Side-chain preferences of a minibinder against ApaG

The starting design was a 63-residue minibinder that sat against the strands of its target, the protein ApaG from Bacteroidota. All structures and changes in binding described here were predicted by computation, and none was observed experimentally.

Target sequence: MNTLITHDIRVSVTPTYRPDHSNPEQGRYVFSYEIIIENLGAEEVRLMRRHWLIQDATGFVREVEGEGVIGQQPVLLPGEKHQYASWCPLDTEIGRMNGTYLMRRETDLSEFKVGIPEFYLIAPYLLN

Starting design: MEKIVEFAFKNVNLSPEELREEVNKAMEKEGLEDYEGEITFPFIAVYSDGELVLNVWVEIKKK

Predicted structure:
Amino acid sequence: MNTLITHDIRVSVTPTYRPDHSNPEQGRYVFSYEIIIENLGAEEVRLMRRHWLIQDATGFVREVEGEGVIGQQPVLLPGEKHQYASWCPLDTEIGRMNGTYLMRRETDLSEFKVGIPEFYLIAPYLLN
Amino acid sequence: MEKIVEFAFKNVNLSPEELREEVNKAMEKEGLEDYEGEITFPFIAVYSDGELVLNVWVEIKKK
């Protein structure tokens, strides 16, 4: 589990290889990841947008952007957590992800970016 | 670099034609009407209340 704190927002990420959704013979390696977002600050915030950079073992980069997380823009009161899981397909057995959330303080509608810690996506049968 | 936009839809039983329509509407709402979009990775997510959501990755290229 990798963790990063930005502007009093804690983001923790745990990736898992999914052999049940993968097909290595066709070059498809699917991972899931669980994210926990915690508001350690004193102000109500909303998660507005998500931005990912995903790099495979060849160095090819995919940029993924979307509204909220899995179709929601969760609001976090001070001390609240939001937890979700999502999926990432790779064309290689190894890759990495990093990214940001765009957050908004609901008290004054100011926006700020929160870092998502970089993590590696590794098919476990490669580990010796 | 490949540019992808992710959309989420509450109707998980969309036909291919209906999904294309919903993606076109979502792209227009995002100001992407000048782009073509290829659906490349559909997947189902579950909200905490058990409600299902269809998520799609759409690869975009300017027309």
């Amino acid at each position: 589990m990798n963790t990063l704190i930005t502007h009093d927002i804690r983001v923790s990420v745990t990736p898992t290889y999914r052999p049940d959704h993968s097909n290595p013979e066709q070059g498809r390696y699917v991972f899931s990841y669980e994210i926990i977002i915690e508001n350690l600050g004193a102000e109500e915030v909303r998660l507005m947008r998500r931005h990912w950079l995903i790099q495979d073992a060849t160095g090819f980069v995919r940029e993924v952007e979307g509204e909220g997380v899995i179709g929601q823009q969760p609001v976090l009161l001070p001390g609240e957590k939001h937890q979700y899981a999502s999926w990432c397909p790779l064309d290689t057995e190894i890759g990495r992800m990093n990214g940001t959330y765009l957050m908004r303080r609901e008290t004054d509608l100011s926006e700020f970016k929160v870092g998502i810690p970089e993590f590696y996506l590794i098919a476990p049968y490669l580990l010796n | 670099m490949e540019k992808i936009v992710e959309f989420a839809f509450k109707n998980v039983n969309l036909s291919p034609e209906e999904l294309r329509e919903e993606v076109n509407k979502a792209m227009e709402k995002e100001g992407l009407e000048d782009y073509e979009g290829e659906i490349t990775f559909p997947f189902i997510a579950v909200y905490s209340d058990g409600e299902l959501v269809l998520n799609v990755w759409v690869e975009i290229k300017k027309k």

The binder's first strand paired with the target through backbone hydrogen bonds from Glu2, Ile4 and Glu6 to target Val61, Glu63 and Glu65. Binder Lys3, Glu6 and Glu30 formed salt bridges with target Glu63, Arg50 and Arg49, respectively. The binder's aromatic Phe41, Phe43 and Trp57 together covered target Ile54, Val64, Trp87 and Pro89, while its Ala45, Tyr47 and Asn55 met the target loop at Ile70. Each variant was made from, and compared with, the best binder so far, called the parent.

The first variant changed glutamate 2 to lysine, phenylalanine 41 to tyrosine and tyrosine 47 to asparagine, and predicted binding was much stronger. Positions 2 and 41 kept their contacts. The smaller Asn47 gave up target Ile70 but stayed against Gln72, to which binder Ser48 gained hydrogen bonds. A better polar fit at this loop may have contributed, although no edit was isolated. This variant became the parent.

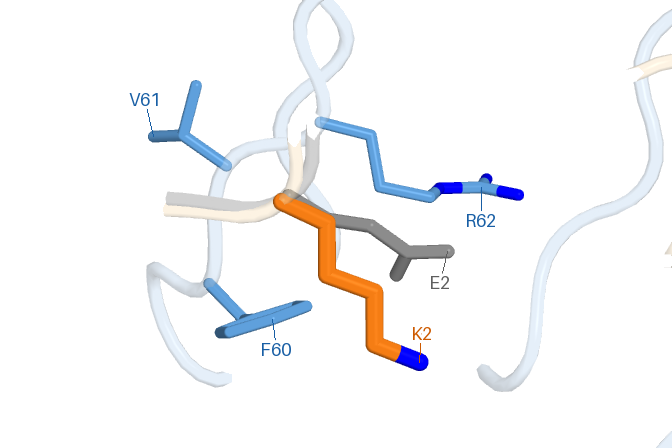
Glutamate 2 to lysine beside target Phe60, Val61 and Arg62, with the old side chain gray, the new one orange and the target blue. Dashes in these pictures mark polar contacts in a single prediction; only those that persist from model to model count as bonds in the text.

Changing methionine 1 to valine, isoleucine 4 to phenylalanine and valine 46 to alanine weakened predicted binding. The strand pairing survived, but target Glu63 lost both its packing with binder residue 1 and its salt bridge with binder Lys3. New contacts with target Arg62 apparently did not compensate.

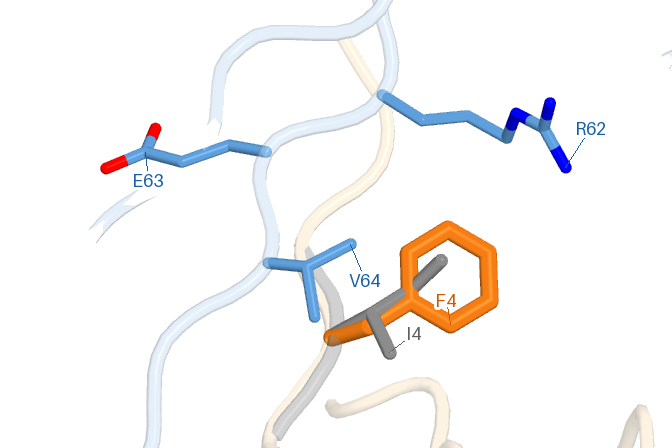
Isoleucine 4 to phenylalanine beside target Arg62, Glu63 and Val64.

Tyrosine 41 to histidine, alanine 45 to leucine and valine 46 to phenylalanine were together predicted to be harmful. His41 still touched target Pro89 but no longer Trp87, perhaps because its ring was smaller and more polar. Binder Ser48 also lost its backbone hydrogen bond to target Gln72.

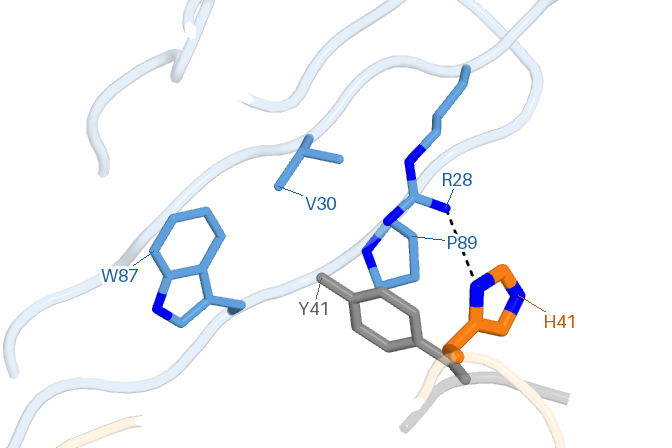
Tyrosine 41 to histidine near target Trp87 and Pro89.

With lysine 3 to arginine, glutamate 6 to tryptophan and asparagine 55 to serine, predicted binding was much weaker. The variant could not be placed reliably on the target. Tryptophan could not preserve the salt bridge from binder Glu6 to target Arg50, which offered one possible cause.

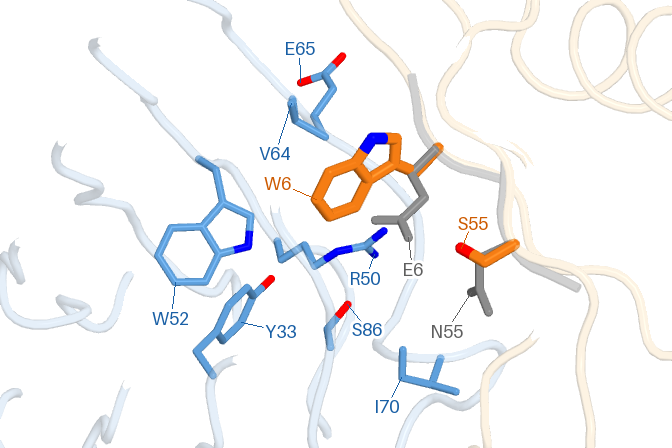
Glutamate 6 to tryptophan and asparagine 55 to serine, overlaid on the parent's pose near target Arg50, Glu65 and Ile70.

Alanine 8 to methionine and valine 46 to arginine were jointly predicted to be very harmful, leaving the binding position uncertain. Both original residues had only grazed the target loop around Ile70, so their contacts did not explain the result.

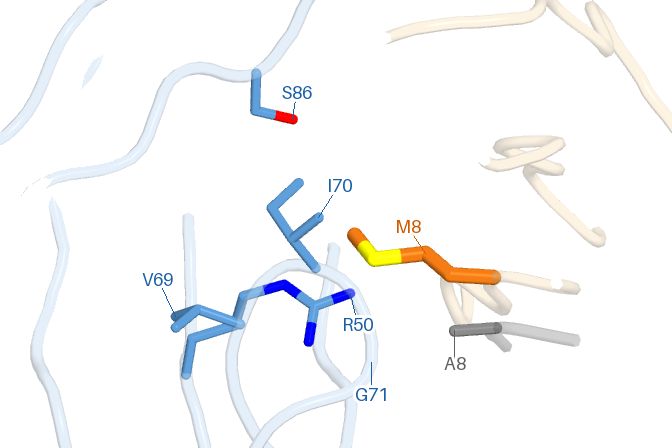
Alanine 8 to methionine near target Ile70 and Gly71.

A variant combining isoleucine 4 to arginine, isoleucine 44 to phenylalanine and alanine 45 to leucine had far weaker predicted binding and no dependable placement. Ile4 had rested on target Arg62 and Val64, where an arginine would plausibly have met both a like charge and a nonpolar surface.

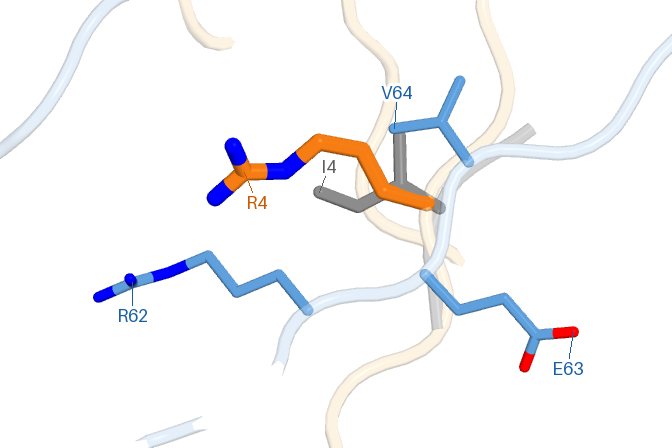
Isoleucine 4 to arginine beside target Arg62, Glu63 and Val64.

Lysine 3 to arginine, paired with valine 46 to glutamate, was predicted to be helpful. The salt bridge from position 3 moved from target Glu63 to Glu65, while residue 46 remained marginal to the interface. Arginine's reach may have suited the new partner, though either edit could have been responsible. Both were carried forward, and the result suggested that Arg3 alone had not caused the earlier loss.

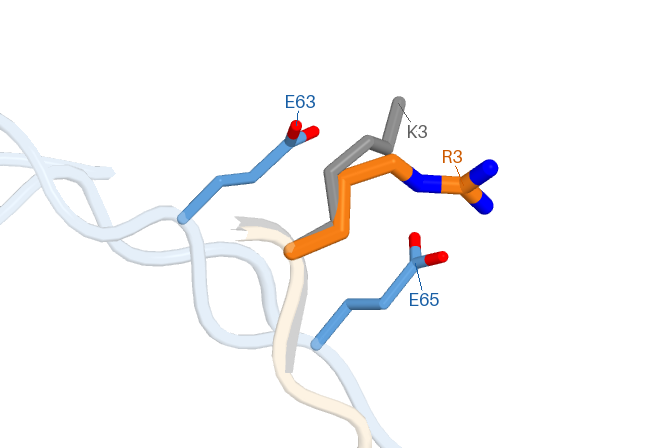
Lysine 3 to arginine beside target Glu63 and Glu65.

Changing valine 5 to tyrosine, alanine 45 to glycine and tryptophan 57 to leucine greatly weakened predicted binding, and no reliable complex emerged. Trp57 had spanned target Ile54, Val64 and Pro89, a patch probably too broad for leucine. Glycine also removed the methyl group that had met target Ile70.

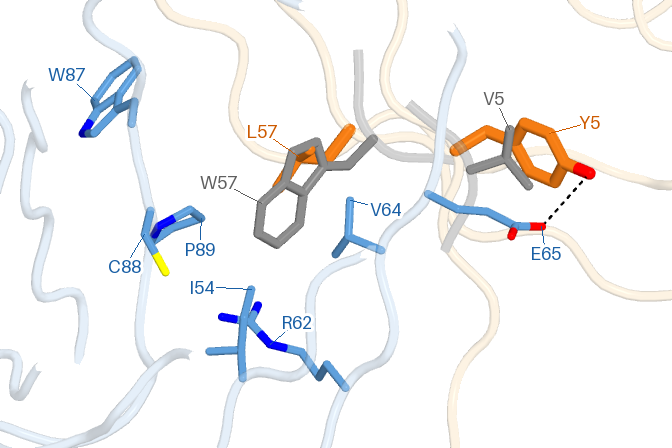
Tryptophan 57 to leucine and valine 5 to tyrosine near target Ile54, Val64, Glu65 and Pro89.

Glutamate 30 to glutamine, tyrosine 41 to phenylalanine and tryptophan 57 to valine were predicted to be very harmful as a set, with the pose unresolved. Phe41 had made the same contacts as tyrosine in the starting design. The likelier causes were therefore the smaller side chain at 57 and the loss of the charge that paired with target Arg49.

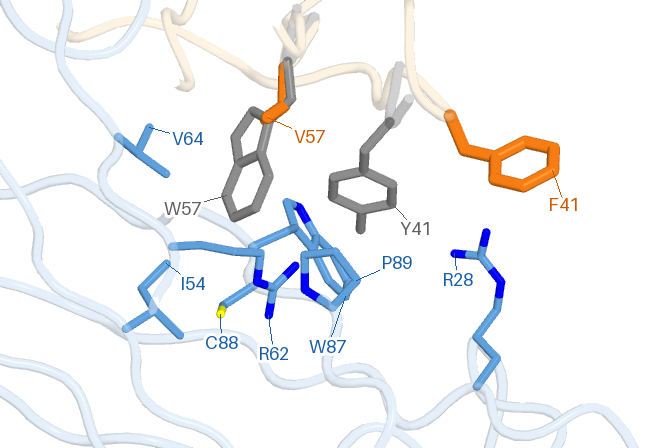
Tyrosine 41 to phenylalanine and tryptophan 57 to valine, overlaid on the parent's pose near target Ile54, Val64, Trp87 and Pro89.

After tyrosine 41 to arginine and glutamate 46 to threonine, predicted binding was much weaker. Residue 46 stayed peripheral, whereas Arg41, like histidine before it, kept target Pro89 and lost Trp87. The two variants suggested that a six-membered aromatic ring bridged this pair best.

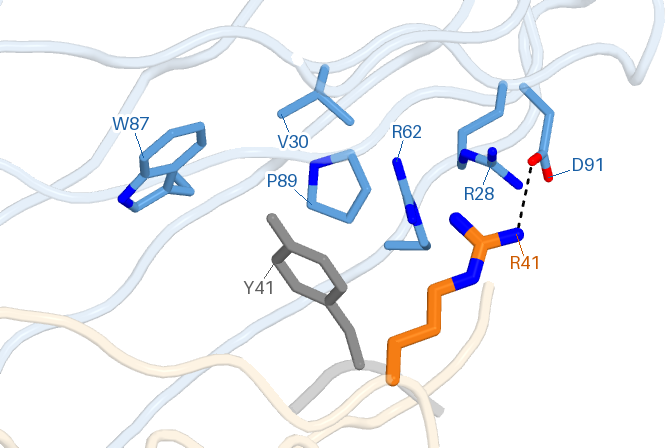
Tyrosine 41 to arginine near target Arg28, Trp87 and Pro89.

The combination of alanine 8 to leucine, phenylalanine 43 to lysine and alanine 45 to leucine was predicted to be strongly harmful. Leu8 met target Ile70 and Gly71, and residue 45 shifted from Ile70 to Trp87. Binder Val53 left target Ile70, and binder Ser48 lost its backbone bond to target Gln72, suggesting crowding at the loop. Lys43 still reached target Trp87 but offered it no ring.

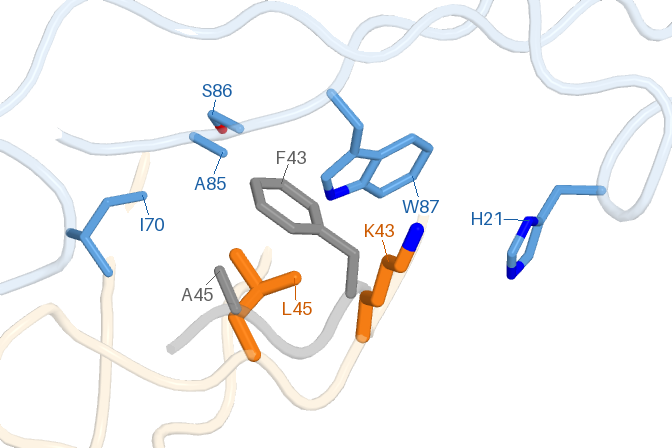
Alanine 45 to leucine and phenylalanine 43 to lysine near target Ile70 and Trp87.

Isoleucine 4 to threonine, glutamate 30 to aspartate and aspartate 49 to threonine made predicted binding far weaker. Thr4 retained its partners, though with less nonpolar surface. Asp30 lost the salt bridge to target Arg49, presumably being too short, and Thr49 lost the hydrogen bond to target Gln72. Target Arg62 gained a salt bridge with binder Glu59 but also lay near the like charge of binder Lys2.

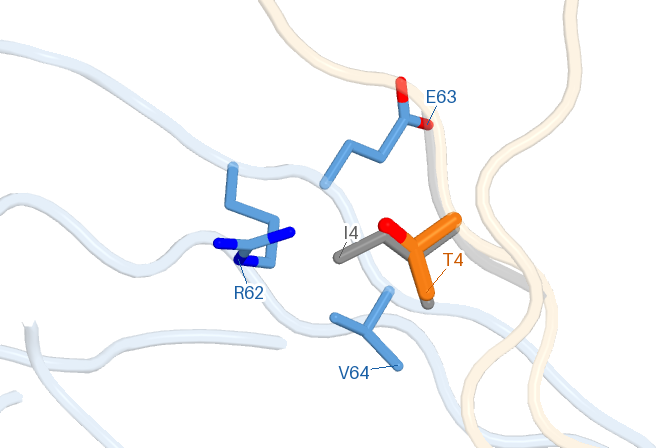
Isoleucine 4 to threonine beside target Arg62, Glu63 and Val64.

Alanine 8 to isoleucine with phenylalanine 43 to methionine was predicted to be very harmful. Met43 stayed on target Trp87. Once again, a larger residue 8 reached target Ile70 and Gly71 as binder residue 45 left Ile70, and binder Arg3 lost its salt bridge too. Added bulk at 8 and the missing ring at 43 were both plausible causes.

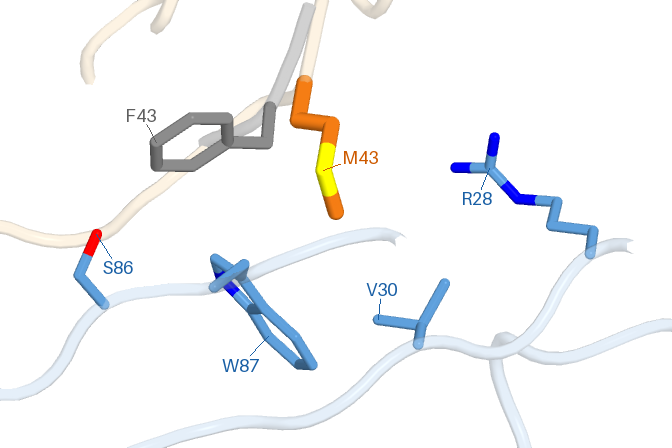
Phenylalanine 43 to methionine near target Val30 and Trp87.

With arginine 3 to asparagine, alanine 45 to glycine and asparagine 47 to glutamine, predicted binding was much weaker and the placement uncertain. Neutral Asn3 could not form a salt bridge with target Glu65, and glycine may have loosened the binder strand facing target Ile70.

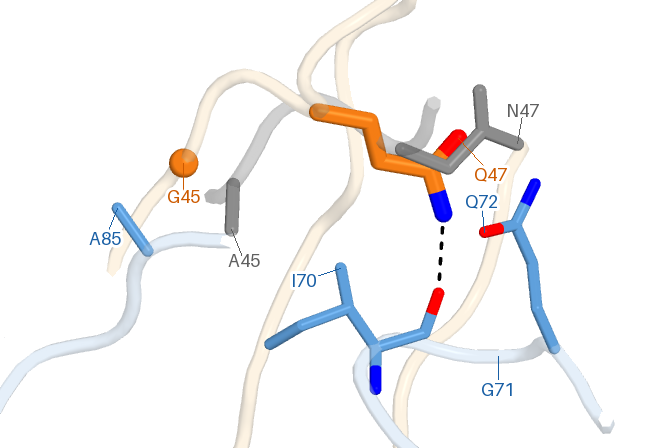
Asparagine 47 to glutamine and alanine 45 to glycine near target Ile70, Gly71 and Gln72.

Changing threonine 40 to valine, proline 42 to glutamate and aspartate 49 to lysine strengthened predicted binding. The contacts did not explain this, since positions 40 and 42 had no persistent target partner and Lys49 gave up a hydrogen bond to target Gln72. Valine favors strands and proline disrupts them, so the binder's second strand may have become more regular. All three edits passed into the parent.

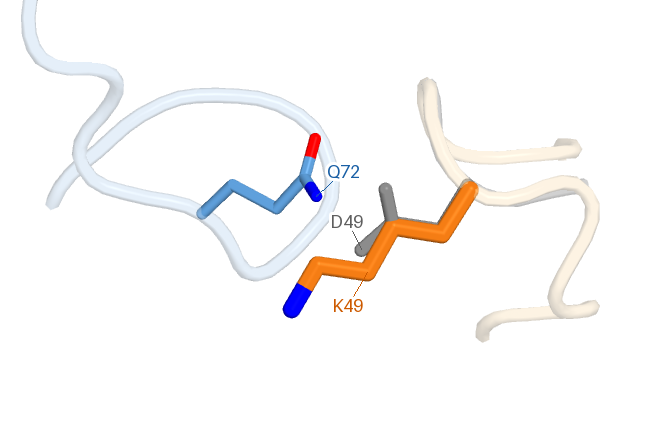
Aspartate 49 to lysine beside target Gln72.

Isoleucine 4 to lysine and glutamate 6 to tryptophan were together predicted to be very harmful, yielding no trustworthy pose. As in earlier variants, a positive charge near target Arg62 and removal of the acid paired with target Arg50 were likely liabilities.

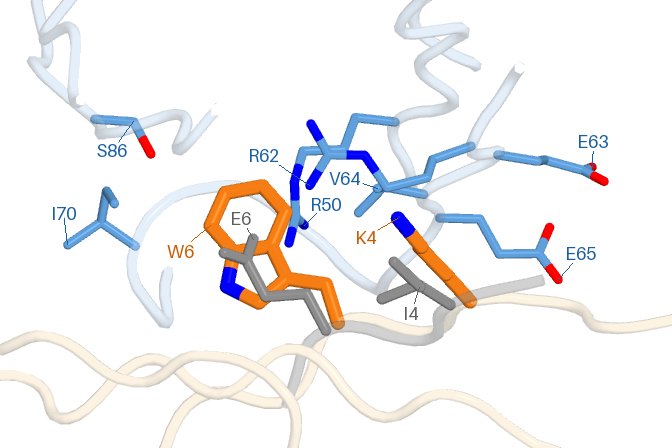
Glutamate 6 to tryptophan and isoleucine 4 to lysine, overlaid on the parent's pose near target Arg50, Arg62 and Val64.

The best design was thus the parent carrying Lys2, Arg3, Val40, Tyr41, Glu42, Glu46, Asn47 and Lys49. Its interface was confidently modelled, and its predicted binding was much stronger than that of the starting design.

Final design: MKRIVEFAFKNVNLSPEELREEVNKAMEKEGLEDYEGEIVYEFIAENSKGELVLNVWVEIKKK

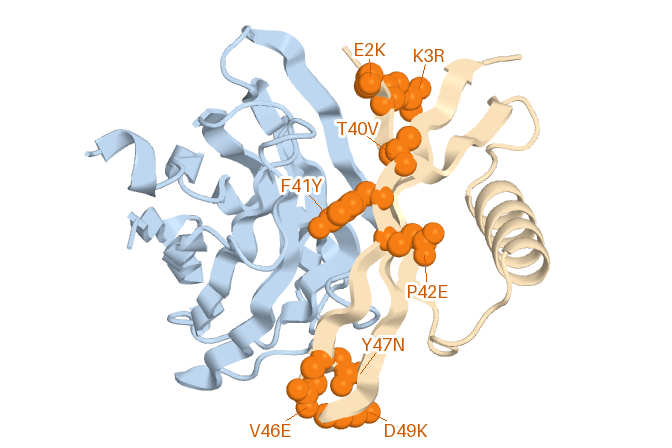
The final complex, with the target pale blue, the binder pale orange and side chains that differ from the start as orange spheres.

Because edits always came in groups, preferences at single positions remained inferences. The predictions favored a binder strand paired with target Val61 to Glu65, with a nonpolar isoleucine at position 4. They favored salt bridges from binder Arg3, Glu6 and Glu30 to target Glu65, Arg50 and Arg49, respectively. The target's hydrophobic patch was best served by six-membered aromatic rings at binder positions 41 and 43 and a broad tryptophan at 57. Its Ile70 to Gln72 loop suited alanines at binder positions 8 and 45, with small polar residues at 47 and 48. In the binder, the predictions argued against a positive charge at 4, bulk at 8, glycine or leucine at 45, loss of the large aromatic rings, and neutralizing or shortening the side chains that formed salt bridges.